The target is a DUF2963 domain-containing protein from Phytoplasma.

Target sequence: MTKKIMYKADDKTIDFIVEYNDKGQRIKEIDYKPDGKTIHYISEFNDKGQKIKEITYYPNGKTIHYISEFNDKGQMIKEIFYCIDGETIDCIEEFNDKGRIIKKIIYRYENKN

Starting antibody Fv, with each chain numbered sequentially: VH: EVQLEQSGAELMKPGASVKISCKATGYDSDDNPIEWIKQRPGHSLEWIGEIRLSNGKTYYNEKVKGKVTFTADASSNTAYMQLSSLTSEDSAVYYCARFYEGTIYWGQGTTLTVSS VL: DIELTQSPATLSVTPGDSVSLSCRASQSVIIPLHWYQQKSHESPRLLIKYASLSDSGIPSRFSGSGSGTDFTLSINSVETEDFGVYFCQQRLLPPKTFGGGTKLDIK

Modelled complex:
Amino acid sequence: MTKKIMYKADDKTIDFIVEYNDKGQRIKEIDYKPDGKTIHYISEFNDKGQKIKEITYYPNGKTIHYISEFNDKGQMIKEIFYCIDGETIDCIEEFNDKGRIIKKIIYRYENKN
Amino acid sequence: EVQLEQSGAELMKPGASVKISCKATGYDSDDNPIEWIKQRPGHSLEWIGEIRLSNGKTYYNEKVKGKVTFTADASSNTAYMQLSSLTSEDSAVYYCARFYEGTIYWGQGTTLTVSS
Amino acid sequence: DIELTQSPATLSVTPGDSVSLSCRASQSVIIPLHWYQQKSHESPRLLIKYASLSDSGIPSRFSGSGSGTDFTLSINSVETEDFGVYFCQQRLLPPKTFGGGTKLDIK
Repeated sequence: MTKKIMYKADDKTIDFIVEYNDKGQRIKEIDYKPDGKTIHYISEFNDKGQKIKEITYYPNGKTIHYISEFNDKGQMIKEIFYCIDGETIDCIEEFNDKGRIIKKIIYRYENKN
Repeated sequence: EVQLEQSGAELMKPGASVKISCKATGYDSDDNPIEWIKQRPGHSLEWIGEIRLSNGKTYYNEKVKGKVTFTADASSNTAYMQLSSLTSEDSAVYYCARFYEGTIYWGQGTTLTVSS
Repeated sequence: DIELTQSPATLSVTPGDSVSLSCRASQSVIIPLHWYQQKSHESPRLLIKYASLSDSGIPSRFSGSGSGTDFTLSINSVETEDFGVYFCQQRLLPPKTFGGGTKLDIK
């Protein structure tokens, strides 16, 4: 497994980090905000180079805002949304093969009150 | 430094009650729940439930309803778990845990022995 | 409740071997599936979160994969400090259940 750090034009500020498997295929990418220190999102890829998961963070770069899951055709099939605490689930959306929401579950845990 | 510190080991007789504490230190003023996990010798981890320190709100696993009661003291950042009507089935290590800033912190565990 | 089934129950390996541990859910967990290591007389330690993300300070020989119902923890080139019990946990829906564990033993 190989890691490459890609820098912005100043050659100092991190733009993104890519991880490759032993076959040289991209398996993971960490994308940073303009400051080069705060994570914006992390993407994961299958052995065909297709995105299968994307994790998007709240502005603090430490707590997950939502997670997106994709099928082997590159279509979004699910998203999990978290509250600002990064752990309490706010809602889950599921999509059909035409990109339409087919299920939306809204969670109301006691800690939201 | 963020940490969870649990009260010491307890040796109890059947029918008694016991109260285990978990103090959060090195944290922000927040707010993710303190979770409780049971581990009997040779068994897996069992999620018991959680309590939010800021407002005392609880969630209990239905399997332990009536056995455990969670309380909290927000001023000392301490969560408590009381177990009632103890039996040998309650003999276990009890952990507290807390999700904080994208990771999970664990207490050191409290061993409860119920001897008949 | 979401049940998690881990297999195998025990793995006996020599240091340097590579292994894969399985966690199967009774219904889709989607992504919030986490892996823990527990050594004798210690608290569990988070290794992998959200199926595939390493926690801070976790050696790169640990990796996770999977989504939905089938999840895998891989250890590339097991070291002597890796022996212990490995648990999966789902955090999609309370109760936030754990699997039964896989014991990694030295052969």

All structures and binding changes described here are computational predictions, not laboratory observations.

## Trial 1: Heavy-chain 57, light-chain 93

With heavy-chain K57S and light-chain L93I, predicted engagement of the target is about unchanged, so the starting design remains the current lead. In CDR-H2, the lysine only grazes target E110 and N113, while serine hydrogen-bonds to target N111, to no evident net benefit. In CDR-L3, leucine and isoleucine both rest against target Y107.

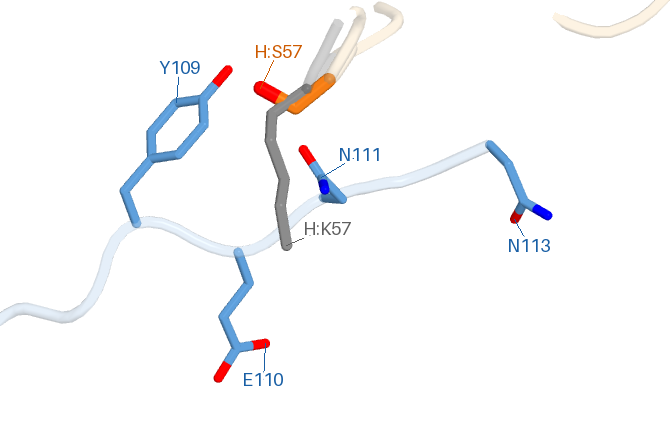
Heavy-chain K57S, with the old side chain gray, the new one orange, and target Y109, E110, N111 and N113 blue. The close-ups each come from a single predicted structure, whose polar contacts are dashed; some don't hold up in repeat predictions, and the text doesn't count them.

## Trial 2: Light-chain 31 and 53

Carrying light-chain I31D and L53I, the antibody improves in predicted binding and becomes the current lead. The pose shifts, and position 31 in CDR-L1 trades packing against target K53, I67 and E69 for contact with I80 and a hydrogen bond to Y82, whose hydroxyl suits a carboxylate. In CDR-L2, the new isoleucine keeps target I55 and adds I67. Either mutation could be responsible.

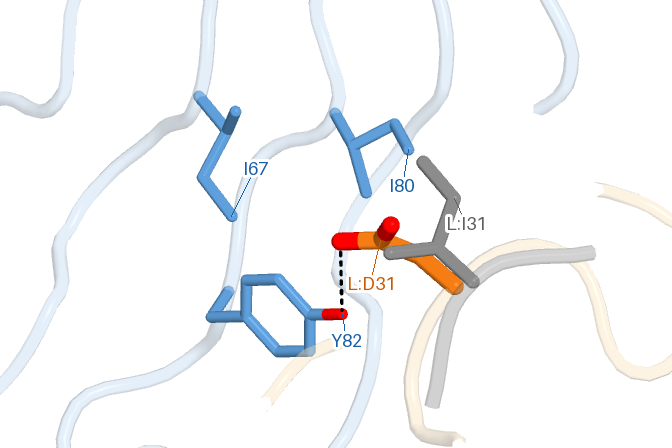
Light-chain I31D with target I67, I80 and Y82, the old binder overlaid on the new pose.

## Trial 3: Heavy-chain 57, light-chain 93

Heavy-chain K57D and light-chain L93I make the modelled antibody stickier toward the target, and both join the current lead. The lysine's contact with target N113 disappears, and neither new side chain touches the target steadily. The contacts do not explain this gain.

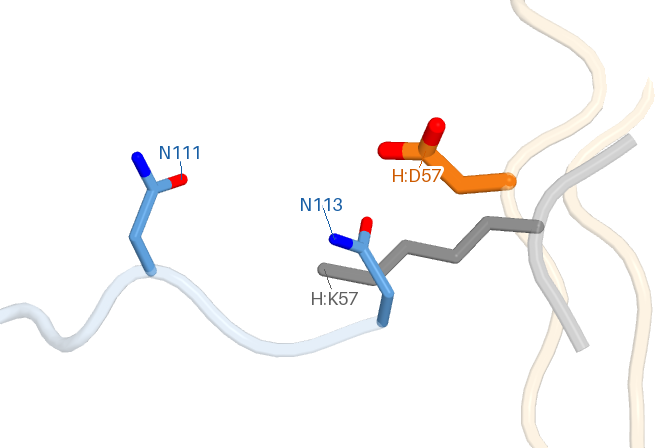
Heavy-chain K57D with target N111 and N113.

## Trial 4: Heavy-chain 101, light-chain 31

Heavy-chain E101I with light-chain D31S produces far looser predicted binding than the current lead, and no reliable pose. Isoleucine cannot replace the salt bridge from the CDR-H3 glutamate to target K62, and serine may be too short to reach target Y82 as the aspartate does.

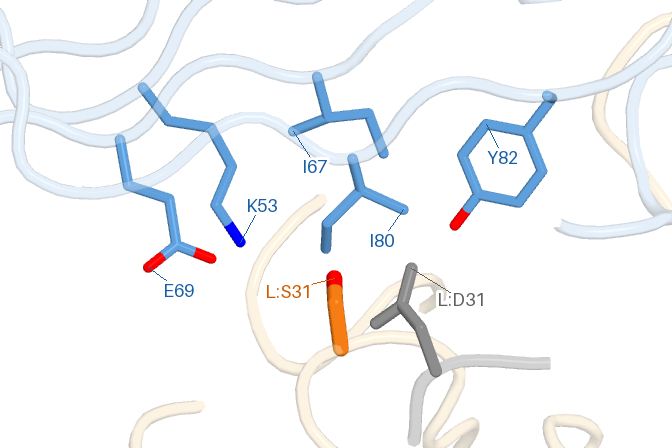
Light-chain D31S with target K53, I67, E69, I80 and Y82.

## Trial 5: Heavy-chain 57, light-chain 32

In the variant with heavy-chain D57S and light-chain P32I, the computed bond with the target is far weaker than in the current lead, and the pose is uncertain. The aspartate has no steady contact to lose, whereas the CDR-L1 proline lies against target I89. A beta-branched isoleucine may fit this loop poorly.

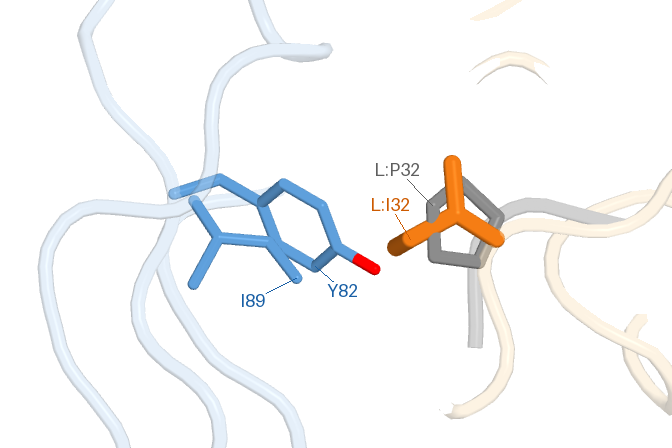
Light-chain P32I with target Y82 and I89, the variant overlaid on the earlier pose.

## Trial 6: Heavy-chain 59, light-chain 50

Following heavy-chain Y59F and light-chain Y50R, the complex is predicted to be far less stable. In the current lead, the CDR-L2 tyrosine nestles against target I64, I67 and Y82 and hydrogen-bonds to the G86 backbone. The variant docks differently, with arginine merely brushing target E87. A flexible cation probably suits the tyrosine's greasy patch badly, and the new phenylalanine's contact with target Y109 does not compensate.

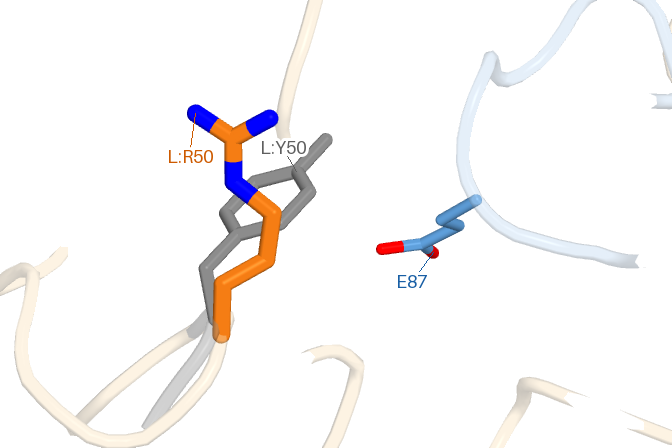
Light-chain Y50R with target E87, the old binder overlaid on the new pose.

## Trial 7: Heavy-chain 28, light-chain 32 and 91

With heavy-chain D28T and light-chain P32L and R91K, predicted engagement intensifies, and all three enter the current lead. Leucine keeps the proline's contact with target I89 and also reaches Y82, while the CDR-L3 lysine preserves the salt bridge to target E87. Heavy-chain 28 has no steady contact either way, though heavy-chain N32 gains a hydrogen bond to target E87. Fuller hydrophobic packing plausibly helps, but no mutation is tested alone.

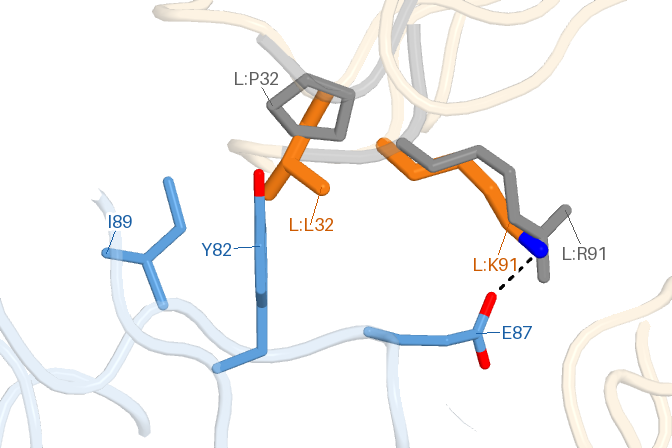
Light-chain P32L and R91K with target Y82, E87 and I89.

## Trial 8: Heavy-chain 52, light-chain 32 and 50

Carrying heavy-chain R52Y and light-chain L32I and Y50D, the antibody is severely impaired in predicted binding relative to the current lead and cannot be placed reliably. The arginine has no steady contact, so suspicion falls on the light chain. Aspartate brings charge to target I64 and I67, and isoleucine may disturb packing against target Y82 and I89.

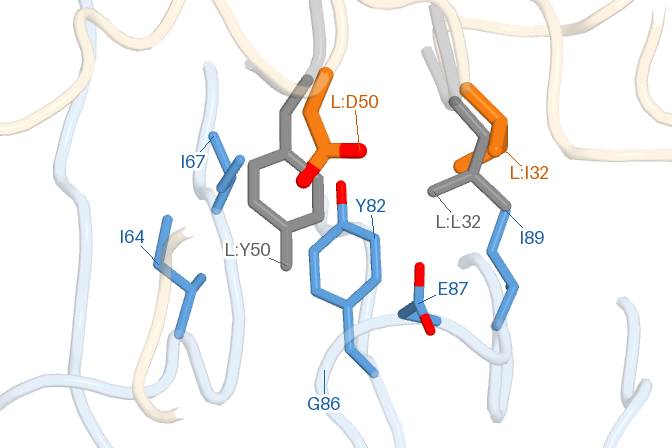
Light-chain Y50D and L32I, overlaid on the earlier pose, with target I64, I67, Y82 and I89.

## Trial 9: Heavy-chain 32, 101 and 102

Heavy-chain N32Y, E101F and G102L render the modelled antibody far less sticky, with no dependable pose. The current lead uses the asparagine to hydrogen-bond to target E87 and the D85 backbone, and the glutamate to pair with target K62. Aromatic rings are unlikely substitutes, and leucine may crowd the spot where glycine skims target K62 and T63.

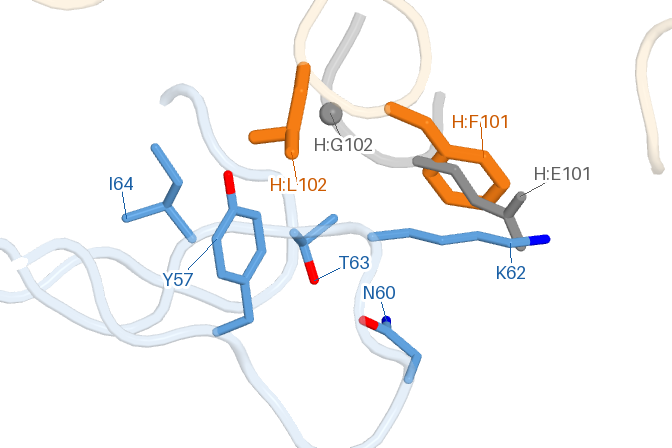
Heavy-chain G102L and E101F with target N60, K62, T63 and I64.

## Trial 10: Heavy-chain 101, light-chain 30 and 50

Heavy-chain E101D with light-chain I30Y and Y50V produces far looser computed binding than the current lead. Aspartate retains the bridge to target K62, and the new tyrosine keeps the isoleucine's contacts while hydrogen-bonding to target Y107. Valine, however, holds only target I64, losing I67, Y82 and G86, which makes it the likeliest cause. Light-chain D31 also loses its bond to target Y82.

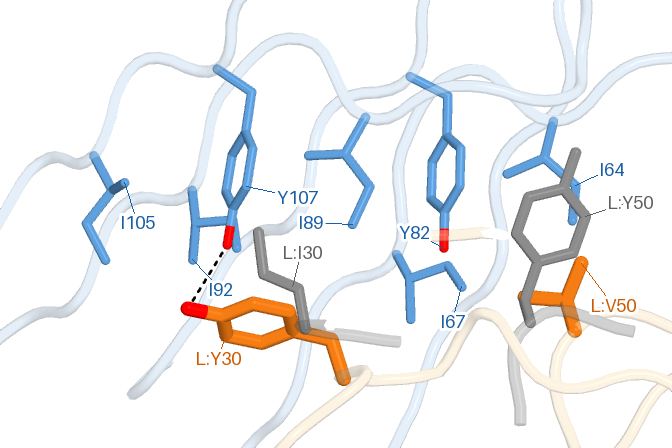
Light-chain I30Y and Y50V with target I64, I67, Y82, I89, I92 and Y107.

## Trial 11: Heavy-chain 30 and 100

In the heavy-chain D30T and Y100H variant, the predicted bond is about as strong as in the current lead, which stays. Threonine just brushes target I84, and position 100 has no steady contact before or after, so both seem peripheral.

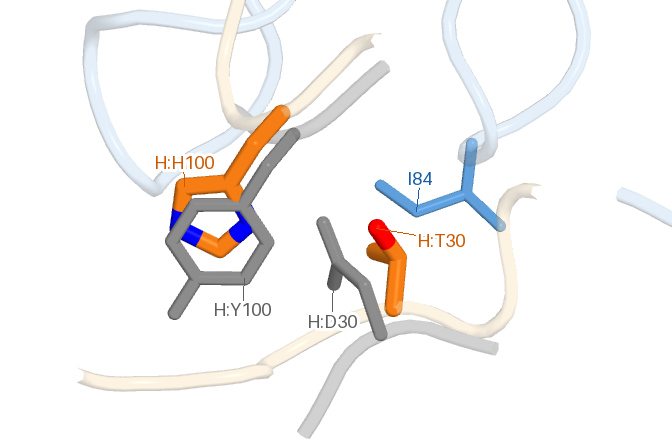
Heavy-chain D30T and Y100H with target I84.

## Trial 12: Light-chain 52 and 91

Following light-chain S52Y and K91H, the modelled complex is far less stable than the current lead's. Tyrosine replaces a hydrogen bond to target K53 with packing against K53 and I67. Histidine, usually uncharged, hydrogen-bonds to target E87 but gives up the salt bridge. The pose shifts and other packing is lost, perhaps through added bulk, lost charge or both.

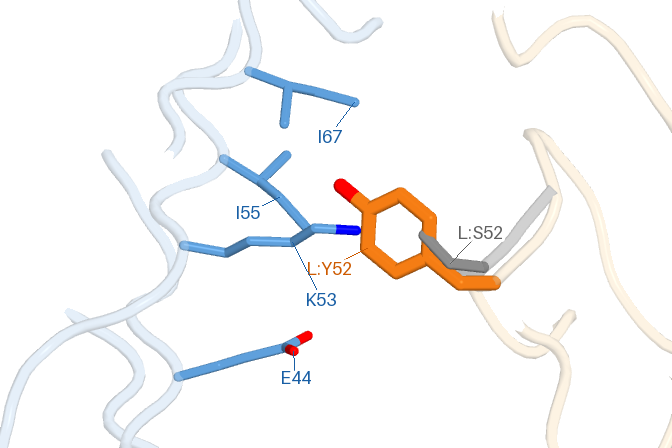
Light-chain S52Y with target E44, K53, I55 and I67.

## Trial 13: Light-chain 31 and 32

With light-chain D31Y and L32I, predicted engagement wanes sharply, and no trustworthy pose emerges. In the current lead, these neighbors cover target I80, Y82 and I89. Tyrosine may be too large for the aspartate's place, and isoleucine branches closer to the backbone than leucine, which could upset the fit.

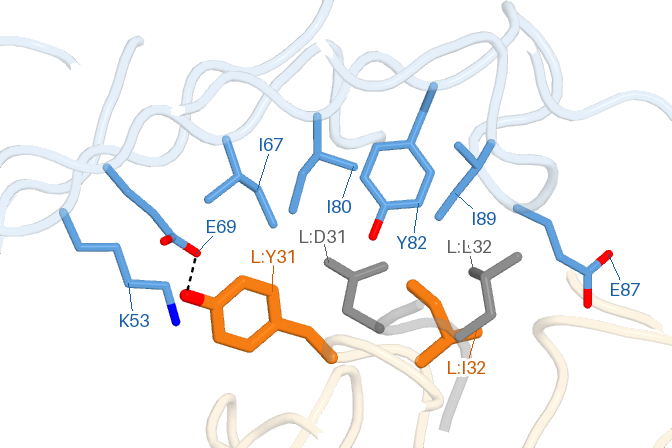
Light-chain D31Y and L32I with target I67, I80, Y82 and I89.

## Trial 14: Heavy-chain 57, light-chain 31

Carrying heavy-chain D57W and light-chain D31L, the antibody is greatly impaired in computed binding against the current lead. Tryptophan picks up target K112. Leucine still touches target I80 but cannot hydrogen-bond to Y82, and light-chain Y50 and I53 both lose target I67. This suggests that position 31 needs more than packing, though the tryptophan may share the blame.

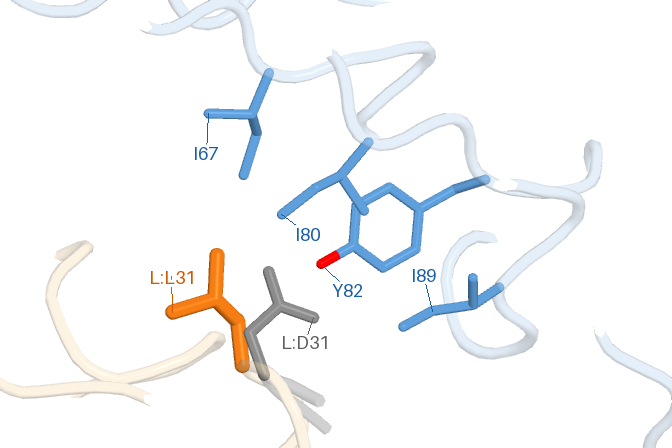
Light-chain D31L with target I67, I80, Y82 and I89.

## Trial 15: Heavy-chain 59, light-chain 30

Heavy-chain Y59N and light-chain I30L leave the modelled antibody less sticky than the current lead. The heavy-chain mutation gives up only a glancing touch on target N113. Leucine keeps target I89, I92 and Y107, but neighboring light-chain D31 loses its bond to target Y82 and sits near the like-charged target E69. Even an isomer swap may nudge the loop.

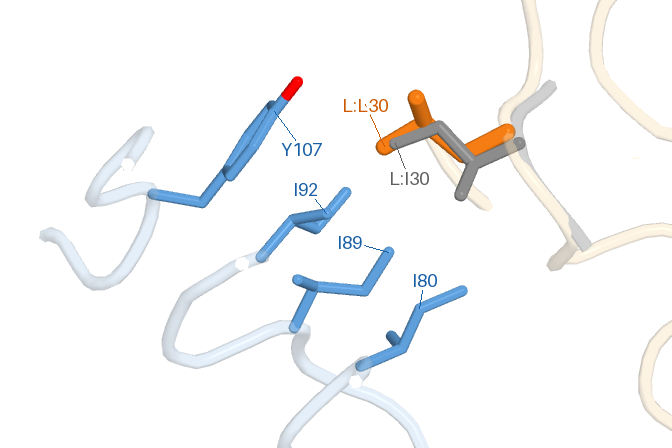
Light-chain I30L with target I80, I89, I92 and Y107.

## Trial 16: Heavy-chain 101, light-chain 32

Heavy-chain E101D with light-chain L32F produces far looser predicted binding than the current lead, with the pose unresolved. Aspartate can reach target K62, as in trial 10, so phenylalanine crowding target Y82 and I89 is a plausible cause. A cost from the shorter acid remains possible.

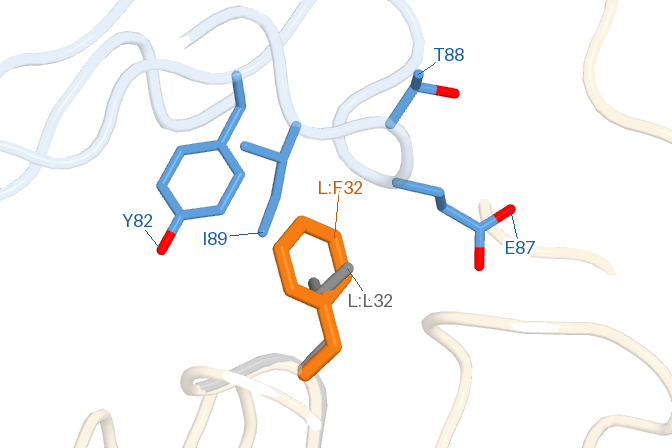
Light-chain L32F, overlaid on the earlier pose, with target Y82, E87, T88 and I89.

## Trial 17: Heavy-chain 101, light-chain 31 and 91

In the variant with heavy-chain E101G and light-chain D31I and K91R, the computed bond is far weaker than in the current lead, with no convincing pose. Arginine pairs with target E87 in earlier designs, so the likelier problems are that glycine cannot bridge to target K62 and isoleucine cannot hydrogen-bond to target Y82.

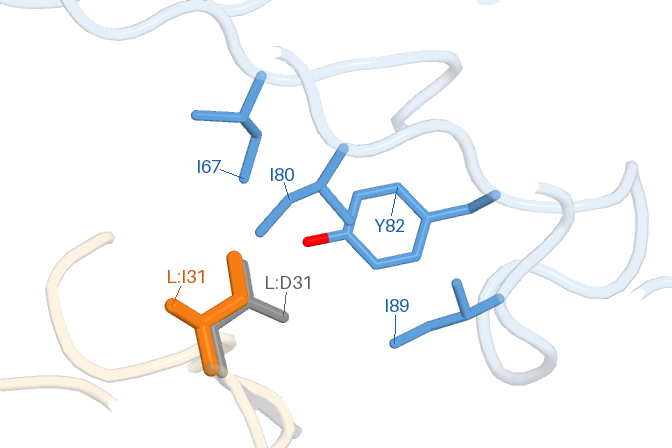
Light-chain D31I, overlaid on the earlier pose, with target I67, I80, Y82 and I89.

## Trial 18: Heavy-chain 35 and 50

Following heavy-chain E35W and E50H, the predicted complex is far less stable than the current lead's and has no settled pose. Heavy-chain E35 sits near the like-charged target E87, while heavy-chain E50 has no steady contact. Any relief from repulsion may be outweighed by the difficulty of accommodating two rings.

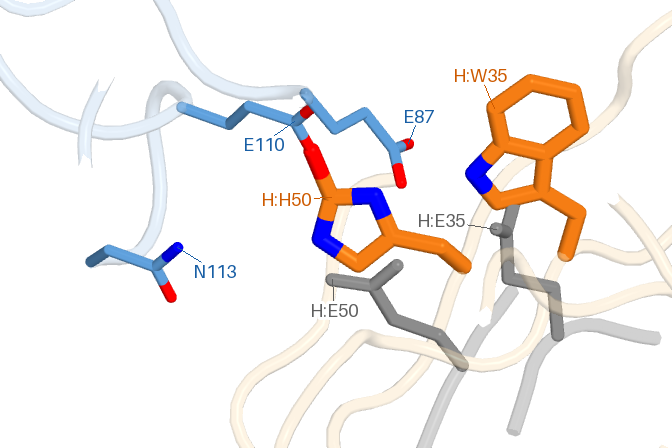
Heavy-chain E35W and E50H with target E87, E110 and N113.

## What this target wants

The best design comes from trial 7. It carries heavy-chain D28T and K57D with light-chain I31D, P32L, L53I, R91K and L93I. It is predicted to bind far better than the start, with moderate confidence in the interface.

Final sequence: VH: EVQLEQSGAELMKPGASVKISCKATGYTSDDNPIEWIKQRPGHSLEWIGEIRLSNGDTYYNEKVKGKVTFTADASSNTAYMQLSSLTSEDSAVYYCARFYEGTIYWGQGTTLTVSS VL: DIELTQSPATLSVTPGDSVSLSCRASQSVIDLLHWYQQKSHESPRLLIKYASISDSGIPSRFSGSGSGTDFTLSINSVETEDFGVYFCQQKLIPPKTFGGGTKLDIK

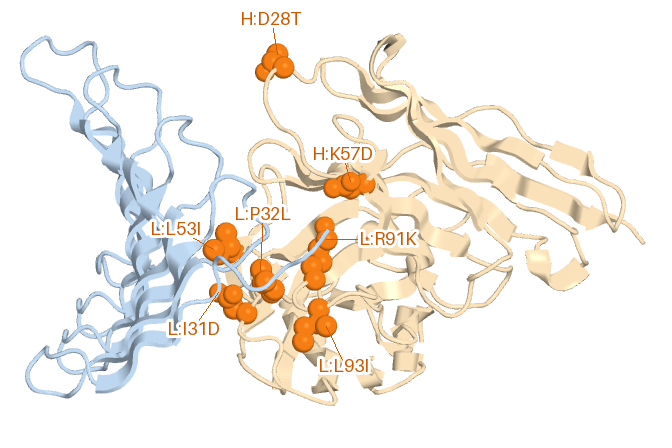
The whole final complex, with the target pale blue, the binder pale orange, and side chains that differ from the start as orange spheres.

The predictions favor a light chain that covers the target's isoleucine-rich surface. That means tyrosine at light-chain 50, against target I64, I67 and Y82, and medium-sized aliphatic side chains at light-chain I30, L32 and I53, which reach target I55, I67, Y82, I89, I92 and Y107.

They also favor specific polar partners. Light-chain D31 and S52 hydrogen-bond to target Y82 and K53, respectively, heavy-chain E101 pairs with target K62, and a cation at light-chain 91 pairs with target E87. Heavy-chain N32 and F99 add hydrogen bonds and aromatic packing along the target's D85–E87 loop.

Because every trial combines mutations, lessons about single positions remain inferences. Still, the predictions argue against charged or small residues at light-chain 50, isoleucine or phenylalanine at light-chain 32, and replacing light-chain D31 or heavy-chain E101. Extra aromatic bulk at this interface repeatedly accompanies much weaker predicted binding.